Editing a minibinder against an HxlR family regulator

The target was an HxlR family transcriptional regulator from Cytophagales.

Target sequence: MTRNVCLRNPQPIHDTLELVGGKWKMVILATLLERGDLRFGELQRAVGDITPRILSHELKQLEENKMITRRVYDTSPITVEYGITAYGRTLETVIVALFEWGVTHRQTIMHENAAETPEAGVKASSPFD

Starting minibinder: SEVEELEEEIKNLISEYGKKADDPRHDEIMSLGLTFYAIFLIFKRMKTERGKRLMKELREEFDLYVREVRASQ

Predicted complex (target, then binder):
């Protein structure tokens, strides 16, 4: 397997797009943000419709990317929990910005389409309003 | 509450289409549904007026998407 580590590290937008573009990664992170640290089964149930094999795979990738930590507690029996890191929380701002941009984009497209029809501006303020 | 209703509706879309693996739109609808749910959970944490506005906008975007999904059946 060829690894292109130096090129991957100078390409931060590519790394970001891989994280946000995954089917499960964003909902896993958002669940941990909202509910705090969770055990594997609790996380699986909260995310819904994810198999244990897929969840395990996604958690390994998120841990490798420093987005989550896996914590082992000395309890009887041993407890393992997953939690979002301070670094992982920084994606919250990115997601909010992407959503806000998307709403503005849709409104822009809808405004351009309405401006092409003659009746688009019939919110005429009446001088009697 | 309106927040609880939106959460339930998003989860229902995900659950409904999770059962329809044979629908040719299954992967798209599941992916977008899970995206809506992730964004919902983030906005739910925002207790500010900005967060309330974002949640309302999310409701509007979700309603538009559901209408498109239903129109294409």
């Amino acid at each position: 397997m060829t690894r292109n580590v130096c090129l991957r590290n100078p390409q931060p937008i590519h790394d970001t797009l891989e994280l946000v573009g995954g089917k499960w990664k964003m909902v896993i992170l958002a669940t941990l943000l909202e509910r705090g640290d969770l055990r594997f089964g609790e996380l699986q149930r909260a995310v819904g419709d994810i198999t244990p094999r897929i969840l395990s795979h996604e958690l390994k990738q998120l841990e490798e990317n420093k987005m989550i930590t896996r914590r082992v507690y000395d309890t009887s029996p041993i407890t393992v929990e997953y939690g979002i890191t301070a670094y992982g929380r920084t994606l919250e701002t990115v997601i909010v910005a992407l959503f806000e941009w998307g709403v503005t984009h849709r409104q822009t497209i809808m405004h351009e389409n309405a401006a092409e029809t003659p009746e688009a501006g019939v919110k005429a303020s009446s001088p009697f309003d | 509450s309106e927040v609880e209703e939106l959460e339930e509706e998003i989860k229902n879309l995900i659950s409904e289409y999770g059962k329809k693996a044979d629908d040719p739109r299954h992967d798209e609808i599941m992916s977008l549904g899970l995206t809506f749910y992730a964004i919902f959970l983030i906005f739910k944490r925002m207790k500010t007026e900005r967060g309330k506005r974002l949640m309302k906008e999310l409701r509007e975007e979700f309603d538009l998407y559901v209408r498109e999904v239903r129109a294409s059946q």

All structures and binding effects here were predicted by computation, and none was measured in an experiment.

With F36W and F43V, predicted binding held about steady against the starting design. The binder's Phe43, on its second helix, had rested against the target's Val96 and Phe99. The smaller valine made no lasting contact, and the binder's Glu57 and Glu61 also lost their packing against Phe99. Trp36 only grazed that ring. Either the lost packing mattered little or the tryptophan compensated. The starting design remained the template, meaning the best design so far, on which each new mutant was built.

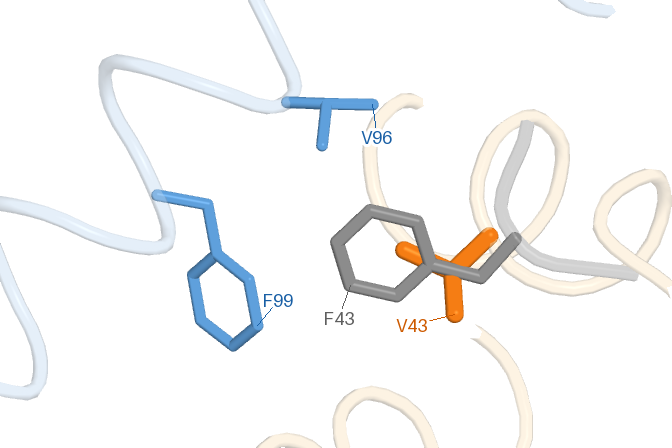
F43V beside the target's Val96 and Phe99, with the old side chain in gray, the new one in orange and target residues in blue. Only one of the repeated predictions is pictured each time, with dashes for its possible hydrogen bonds; only those that persist from model to model count as bonds in the text.

For the K11R and I42V mutant, binding was expected to be stronger than the template's. On the binder's first helix, Lys11 had sat near the like charge of the target's Arg35, whereas arginine hydrogen-bonded to the backbone of the target's Ala46. Val42 kept isoleucine's contacts with the target's Glu92 and Ile95, and the binder's Ile39 and Lys44 gained packing against the target's Ile95 and Glu34, respectively. Less repulsion or a closer fit could have helped. Both edits were carried forward.

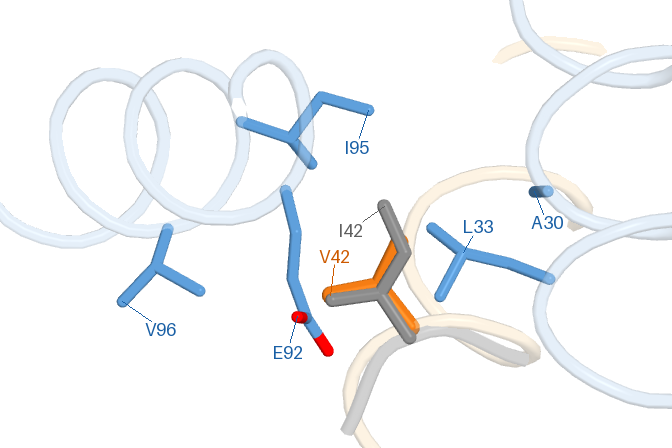
I42V among the target's Ala30, Leu33, Glu92, Ile95 and Val96.

In the L41D and E57R mutant, predicted recognition of the target was far poorer, and no reliable binding arrangement emerged. The binder's Leu41 had lain against the target's Ala30, Thr31 and Glu34, while Glu57, on the binder's third helix, had touched the target's Phe99. Aspartate would put a negative charge in a packed site beside Glu34, a plausible cause, although the edits were not separated.

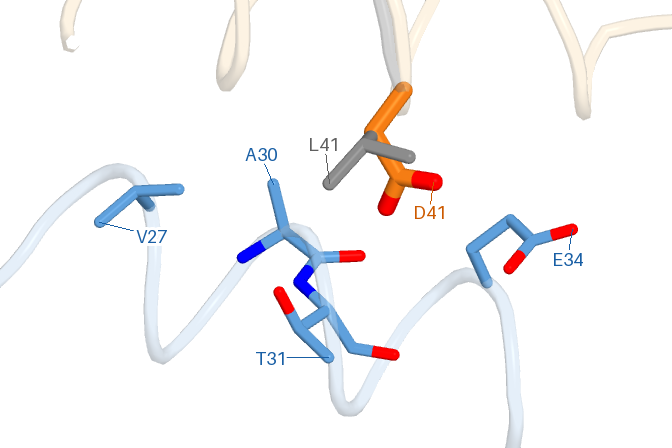
L41D laid onto the template's pose, near the target's Ala30, Thr31 and Glu34.

The V42F and E61R mutant, set against the template, was modelled as a far weaker binder, with no convincing placement. Phenylalanine may have been too bulky for the spot where valine met the target's Glu92 and Ile95. The binder's Glu61 had contacted the target's Phe99 and Val103 and formed a salt bridge with Arg106, so reversing its charge could have turned attraction into repulsion.

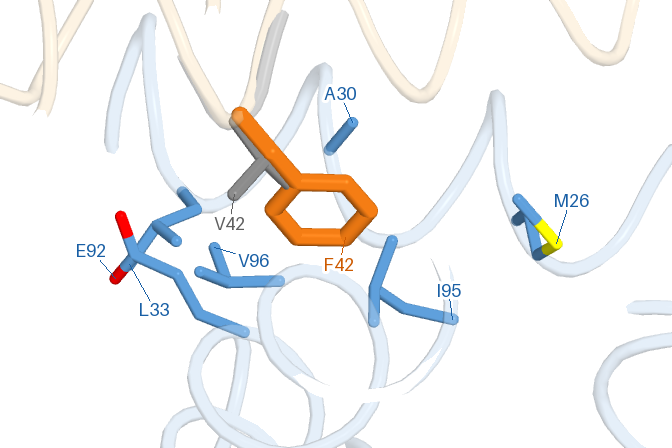
V42F with the target's Met26, Ala30, Leu33, Glu92 and Ile95.

Comparing L54I and E61I with the template gave a far worse prediction. On the binder's third helix, Ile54 still touched the target's Phe99 and Glu100, as leucine had. Ile61 kept Phe99 but gave up the target's Val103 and the salt bridge to Arg106. Losing that charge pair was a likely cost, though isoleucine, which branches close to the backbone, may also have suited the helix less well.

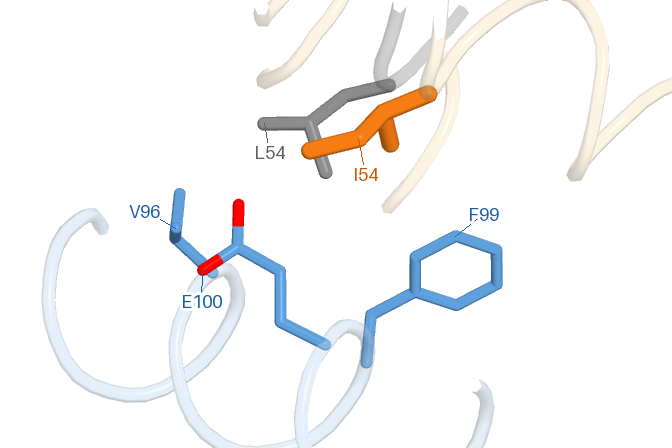
L54I beside the target's Val96, Phe99 and Glu100.

With A38I, V42L, L54V and E61M, predicted binding weakened sharply, and the binder could not be placed with confidence. Its Ala38 had nestled against the target's Met26 and Val27, where isoleucine may not have fitted. Leucine added bulk facing the target's Glu92 and Ile95, valine shortened the side chain facing Phe99 and Glu100, and methionine could not form a salt bridge with Arg106. Any of these might have contributed.

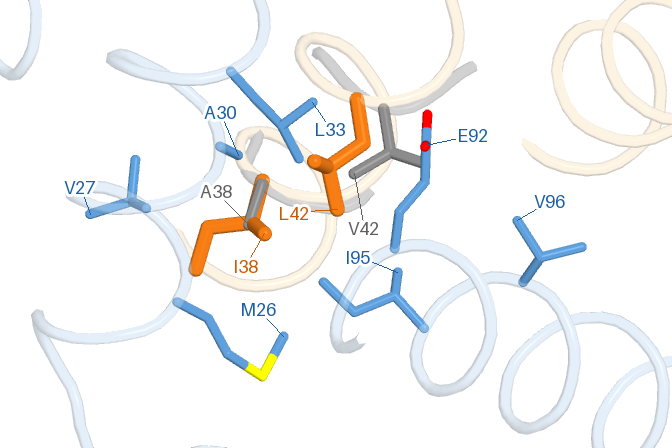
V42L and A38I overlaid on the template's pose, with the target's Met26, Val27, Glu92 and Ile95.

For the R11L and R45Y mutant, expected binding fell far below the template's, with no dependable pose. The binder's Arg45 had leaned on the target's Leu33 and Glu34, hydrogen-bonded to the Leu33 backbone and paired with Glu92. Tyrosine lacked the charge for that pairing, and Leu11 could not offer a side-chain hydrogen bond to the target's Ala46. Removing these polar anchors together probably explained the drop.

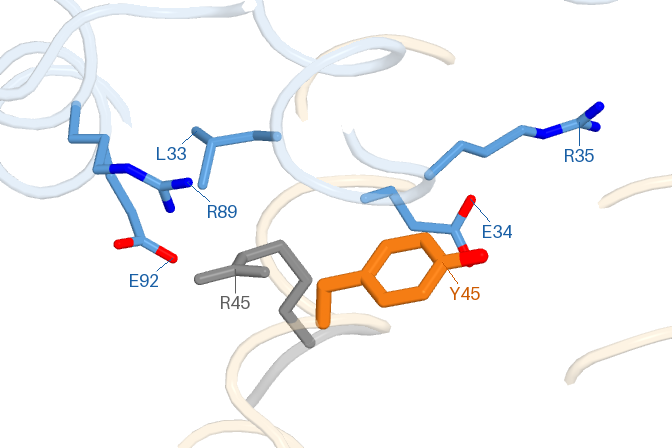
R45Y placed on the template's pose, near the target's Leu33, Glu34, Arg89 and Glu92.

In the R11F and R50N mutant, modelled recognition was much poorer, leaving the binder's position uncertain. Phenylalanine could not reproduce Arg11's hydrogen bond to the target's Ala46. On the binder's third helix, Arg50 had formed a salt bridge with the target's Glu100, which a short, neutral asparagine could not replace. Either loss may have mattered.

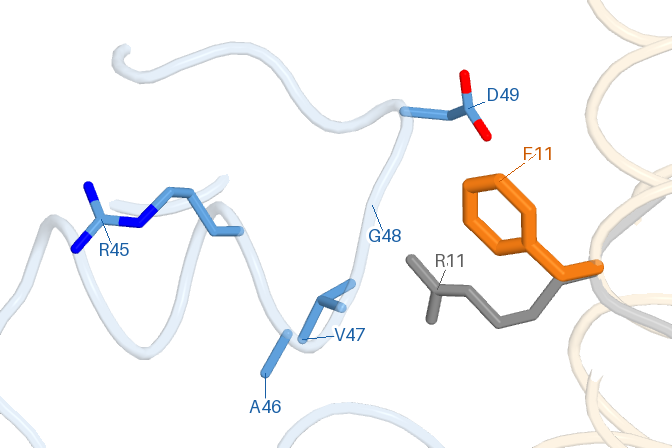
R11F laid onto the template's pose, alongside the target's Arg45 through Asp49.

The Y37F and E57R mutant was predicted to bind about as well as the template, which stayed unchanged. Phe37 lay against the target's Val27 just as tyrosine had, suggesting that the hydroxyl added little. Arg57 kept glutamate's contact with the target's Phe99 and also reached Val103. Since E57R was tolerated here, L41D became the likelier culprit in the earlier pairing.

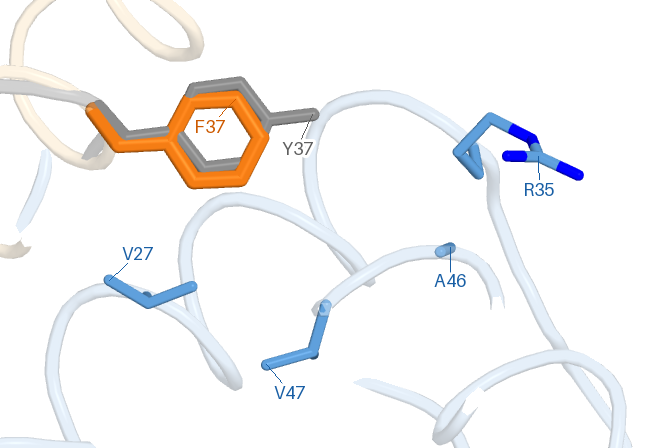
Y37F near the target's Val27, Arg35, Ala46 and Val47.

For L41H and L64A against the template, the computed verdict was far worse. His41 retained leucine's contacts with the target's Ala30, Thr31 and Glu34 and added a hydrogen bond to Glu34, while the binder's Glu7 gained a salt bridge with the target's Arg35. Ala64 lost only a glancing touch on the target's Arg106. The contacts did not explain this result, though partly burying a polar histidine may have carried a cost.

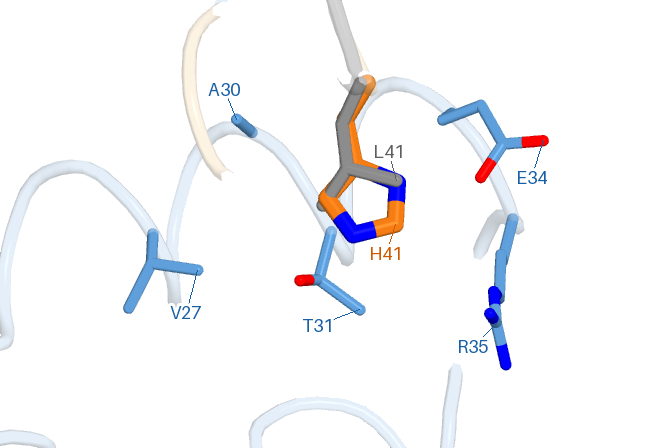
L41H beside the target's Ala30, Thr31, Glu34 and Arg35.

With M30L, L32I, G33L and E57L, predicted binding improved. The binder's Leu30 settled against the target's Lys23, which methionine had only brushed. Leu57 kept the contact with the target's Phe99, offering that ring a hydrophobic partner in place of a charged one. The binder's Ile32 and Leu33, like their predecessors, made no lasting target contact, although replacing glycine may have steadied the helix. Its Arg11 also gained a hydrogen bond to the backbone of the target's Arg45. No edit could be credited alone, and all four entered the template.

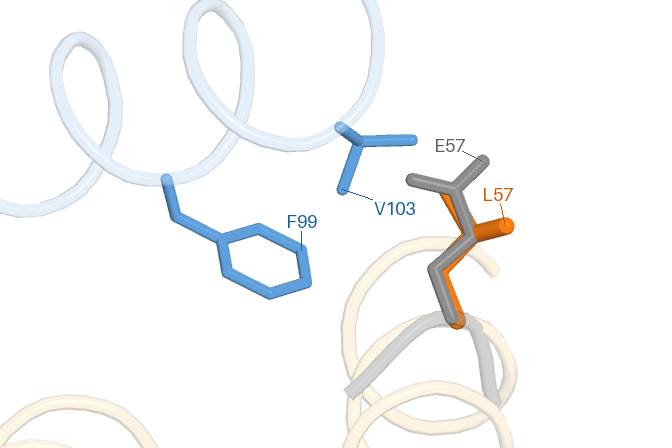
E57L next to the target's Phe99 and Val103.

For the R50M and L57A mutant, binding was expected to be far weaker than the new template's, and no trustworthy pose appeared. Methionine removed the charge that had paired with the target's Glu100, and alanine removed most of the side chain that had met Phe99. Both mutants lacking the binder's Arg50 had now fared badly, which pointed to its salt bridge without isolating it.

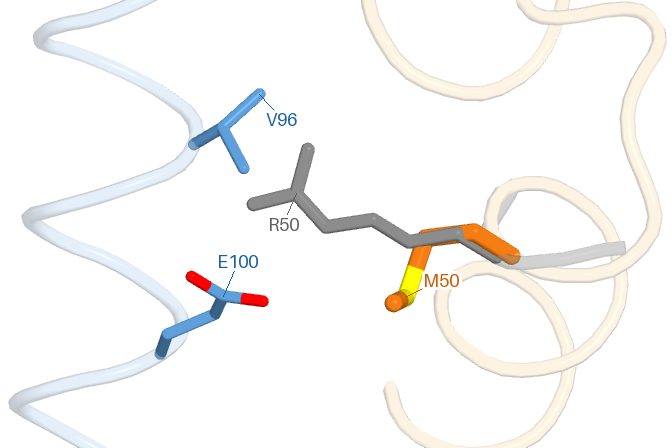
R50M overlaid on the template's pose, with the target's Val96 and Glu100.

In the I14N and K44Y mutant, computed recognition was far poorer. The binder's Ile14 had only skimmed the target's Gly48 and Asp49, and asparagine still skimmed Asp49. Tyr44 stayed against the target's Glu34 but lost lysine's salt bridge to it. The binder shifted, with Arg11 losing its bond to the target's Ala46, and Ile39 and Glu61 coming away from the target's Phe99. The lysine's charge may have helped hold the helices in register.

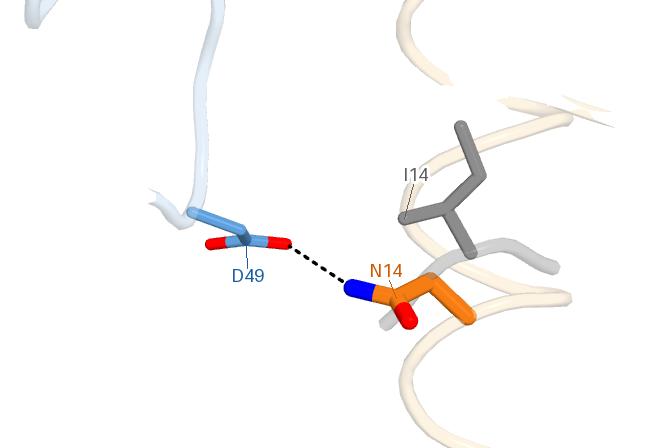
I14N near the target's Asp49, with the old binder laid onto the new pose.

The E28K and Y37K mutant, set against the template, was predicted to be a stronger binder. Lys37 preserved tyrosine's packing against the target's Val27 and added hydrogen bonds to the backbone of Ala46 and Val47. Lysine seemed well suited, with a hydrocarbon stem for packing and an amino tip for backbone carbonyls. Binder position 28 made no stable contact before or after, though a longer-range charge effect remained possible. The gain came even as the binder's Arg11 lost its hydrogen bonds to the target's backbone and Ile39 left the target's Ile95. Both edits were kept.

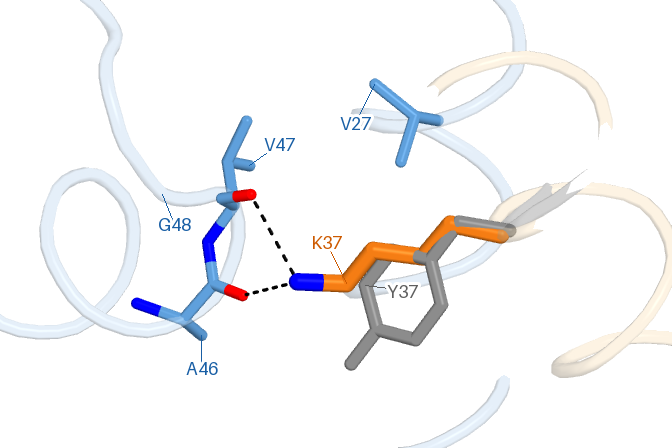
Y37K among the target's Val27, Ala46, Val47 and Gly48.

Weighed against that template, L34M and L41F came out worse in the prediction. The binder's Met34 kept leucine's contacts with the target's Lys23 and Trp24 and added Val27, while Phe41 still met the target's Ala30, Thr31 and Glu34. The contacts alone gave no reason for the decline. A rigid ring may have fitted less comfortably, or the flexible methionine may have cost more to hold in place.

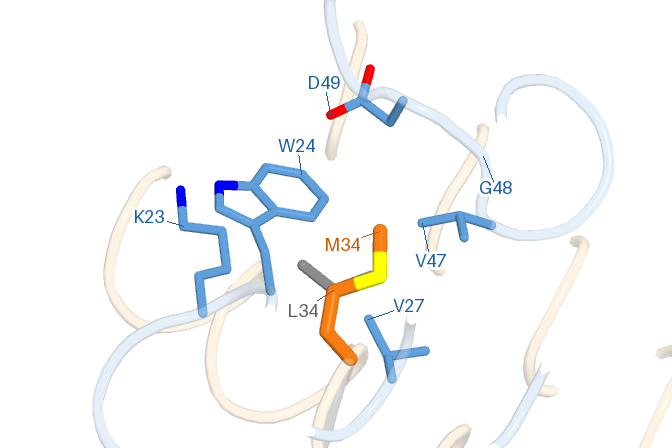
L34M beside the target's Lys23, Trp24 and Val27.

With L41F and F43H, predicted binding weakened greatly, and no credible complex emerged. Phenylalanine again replaced the leucine facing the target's Ala30, Thr31 and Glu34, and histidine brought polarity to the position that had covered Val96 and Phe99. Valine had been tolerated at binder position 43 in an earlier setting, so histidine's polarity, the ring at 41 or their combination seemed likelier causes than simply losing Phe43.

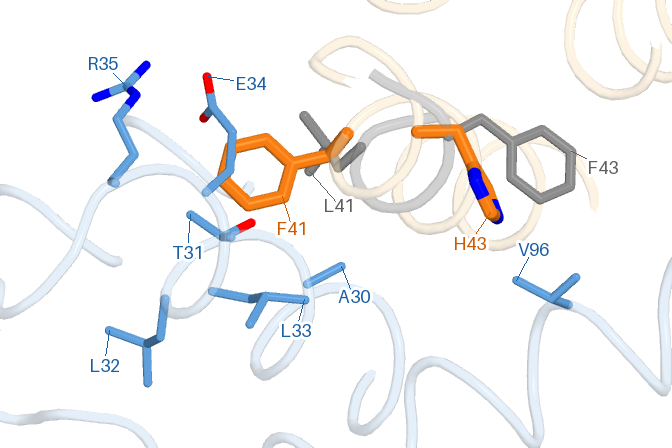
L41F and F43H laid onto the template's pose, with the target's Ala30, Thr31, Glu34 and Val96.

The best design overall carried K11R, E28K, M30L, L32I, G33L, Y37K, I42V and E57L. It was predicted to bind far better than the starting design, with a confidently modelled interface.

Final sequence: SEVEELEEEIRNLISEYGKKADDPRHDKILSILLTFKAIFLVFKRMKTERGKRLMKLLREEFDLYVREVRASQ

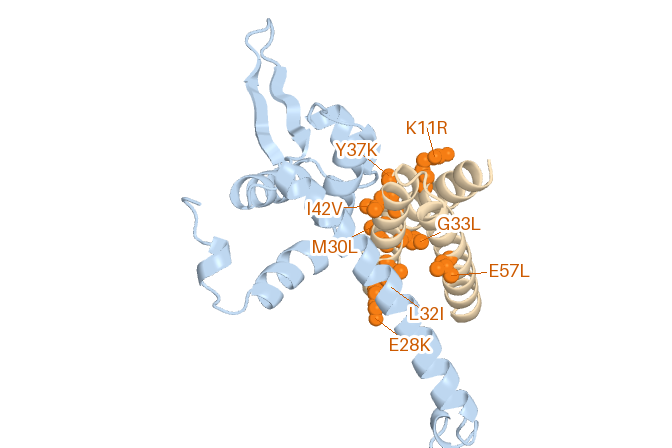
The whole final complex, with the target in pale blue, the binder in pale orange and side chains that differ from the start as orange spheres.

The predictions favored a closely fitted hydrophobic face on the binder's second and third helices. That meant Leu30 and Leu34 by the target's Lys23 and Trp24 loop, a small Ala38 against Met26 and Val27, Leu41 against Ala30 and Thr31, and a compact Val42 against Glu92 and Ile95. The binder's Ile39, Phe43, Leu54, Leu57 and Leu58 surrounded the target's Phe99, with some latitude at positions 43 and 57.

Around that face, they favored complementary charges: the binder's Asp27, Lys44, Arg45, Arg50 and Glu61 paired with the target's Lys23, Glu34, Glu92, Glu100 and Arg106, respectively, while the binder's Lys37 reached the target's backbone. Although edits always came in combination, the predictions argued against removing the salt bridges at binder positions 44, 45, 50 and 61, crowding positions 38 and 42, or putting charged, polar or aromatic side chains at 41.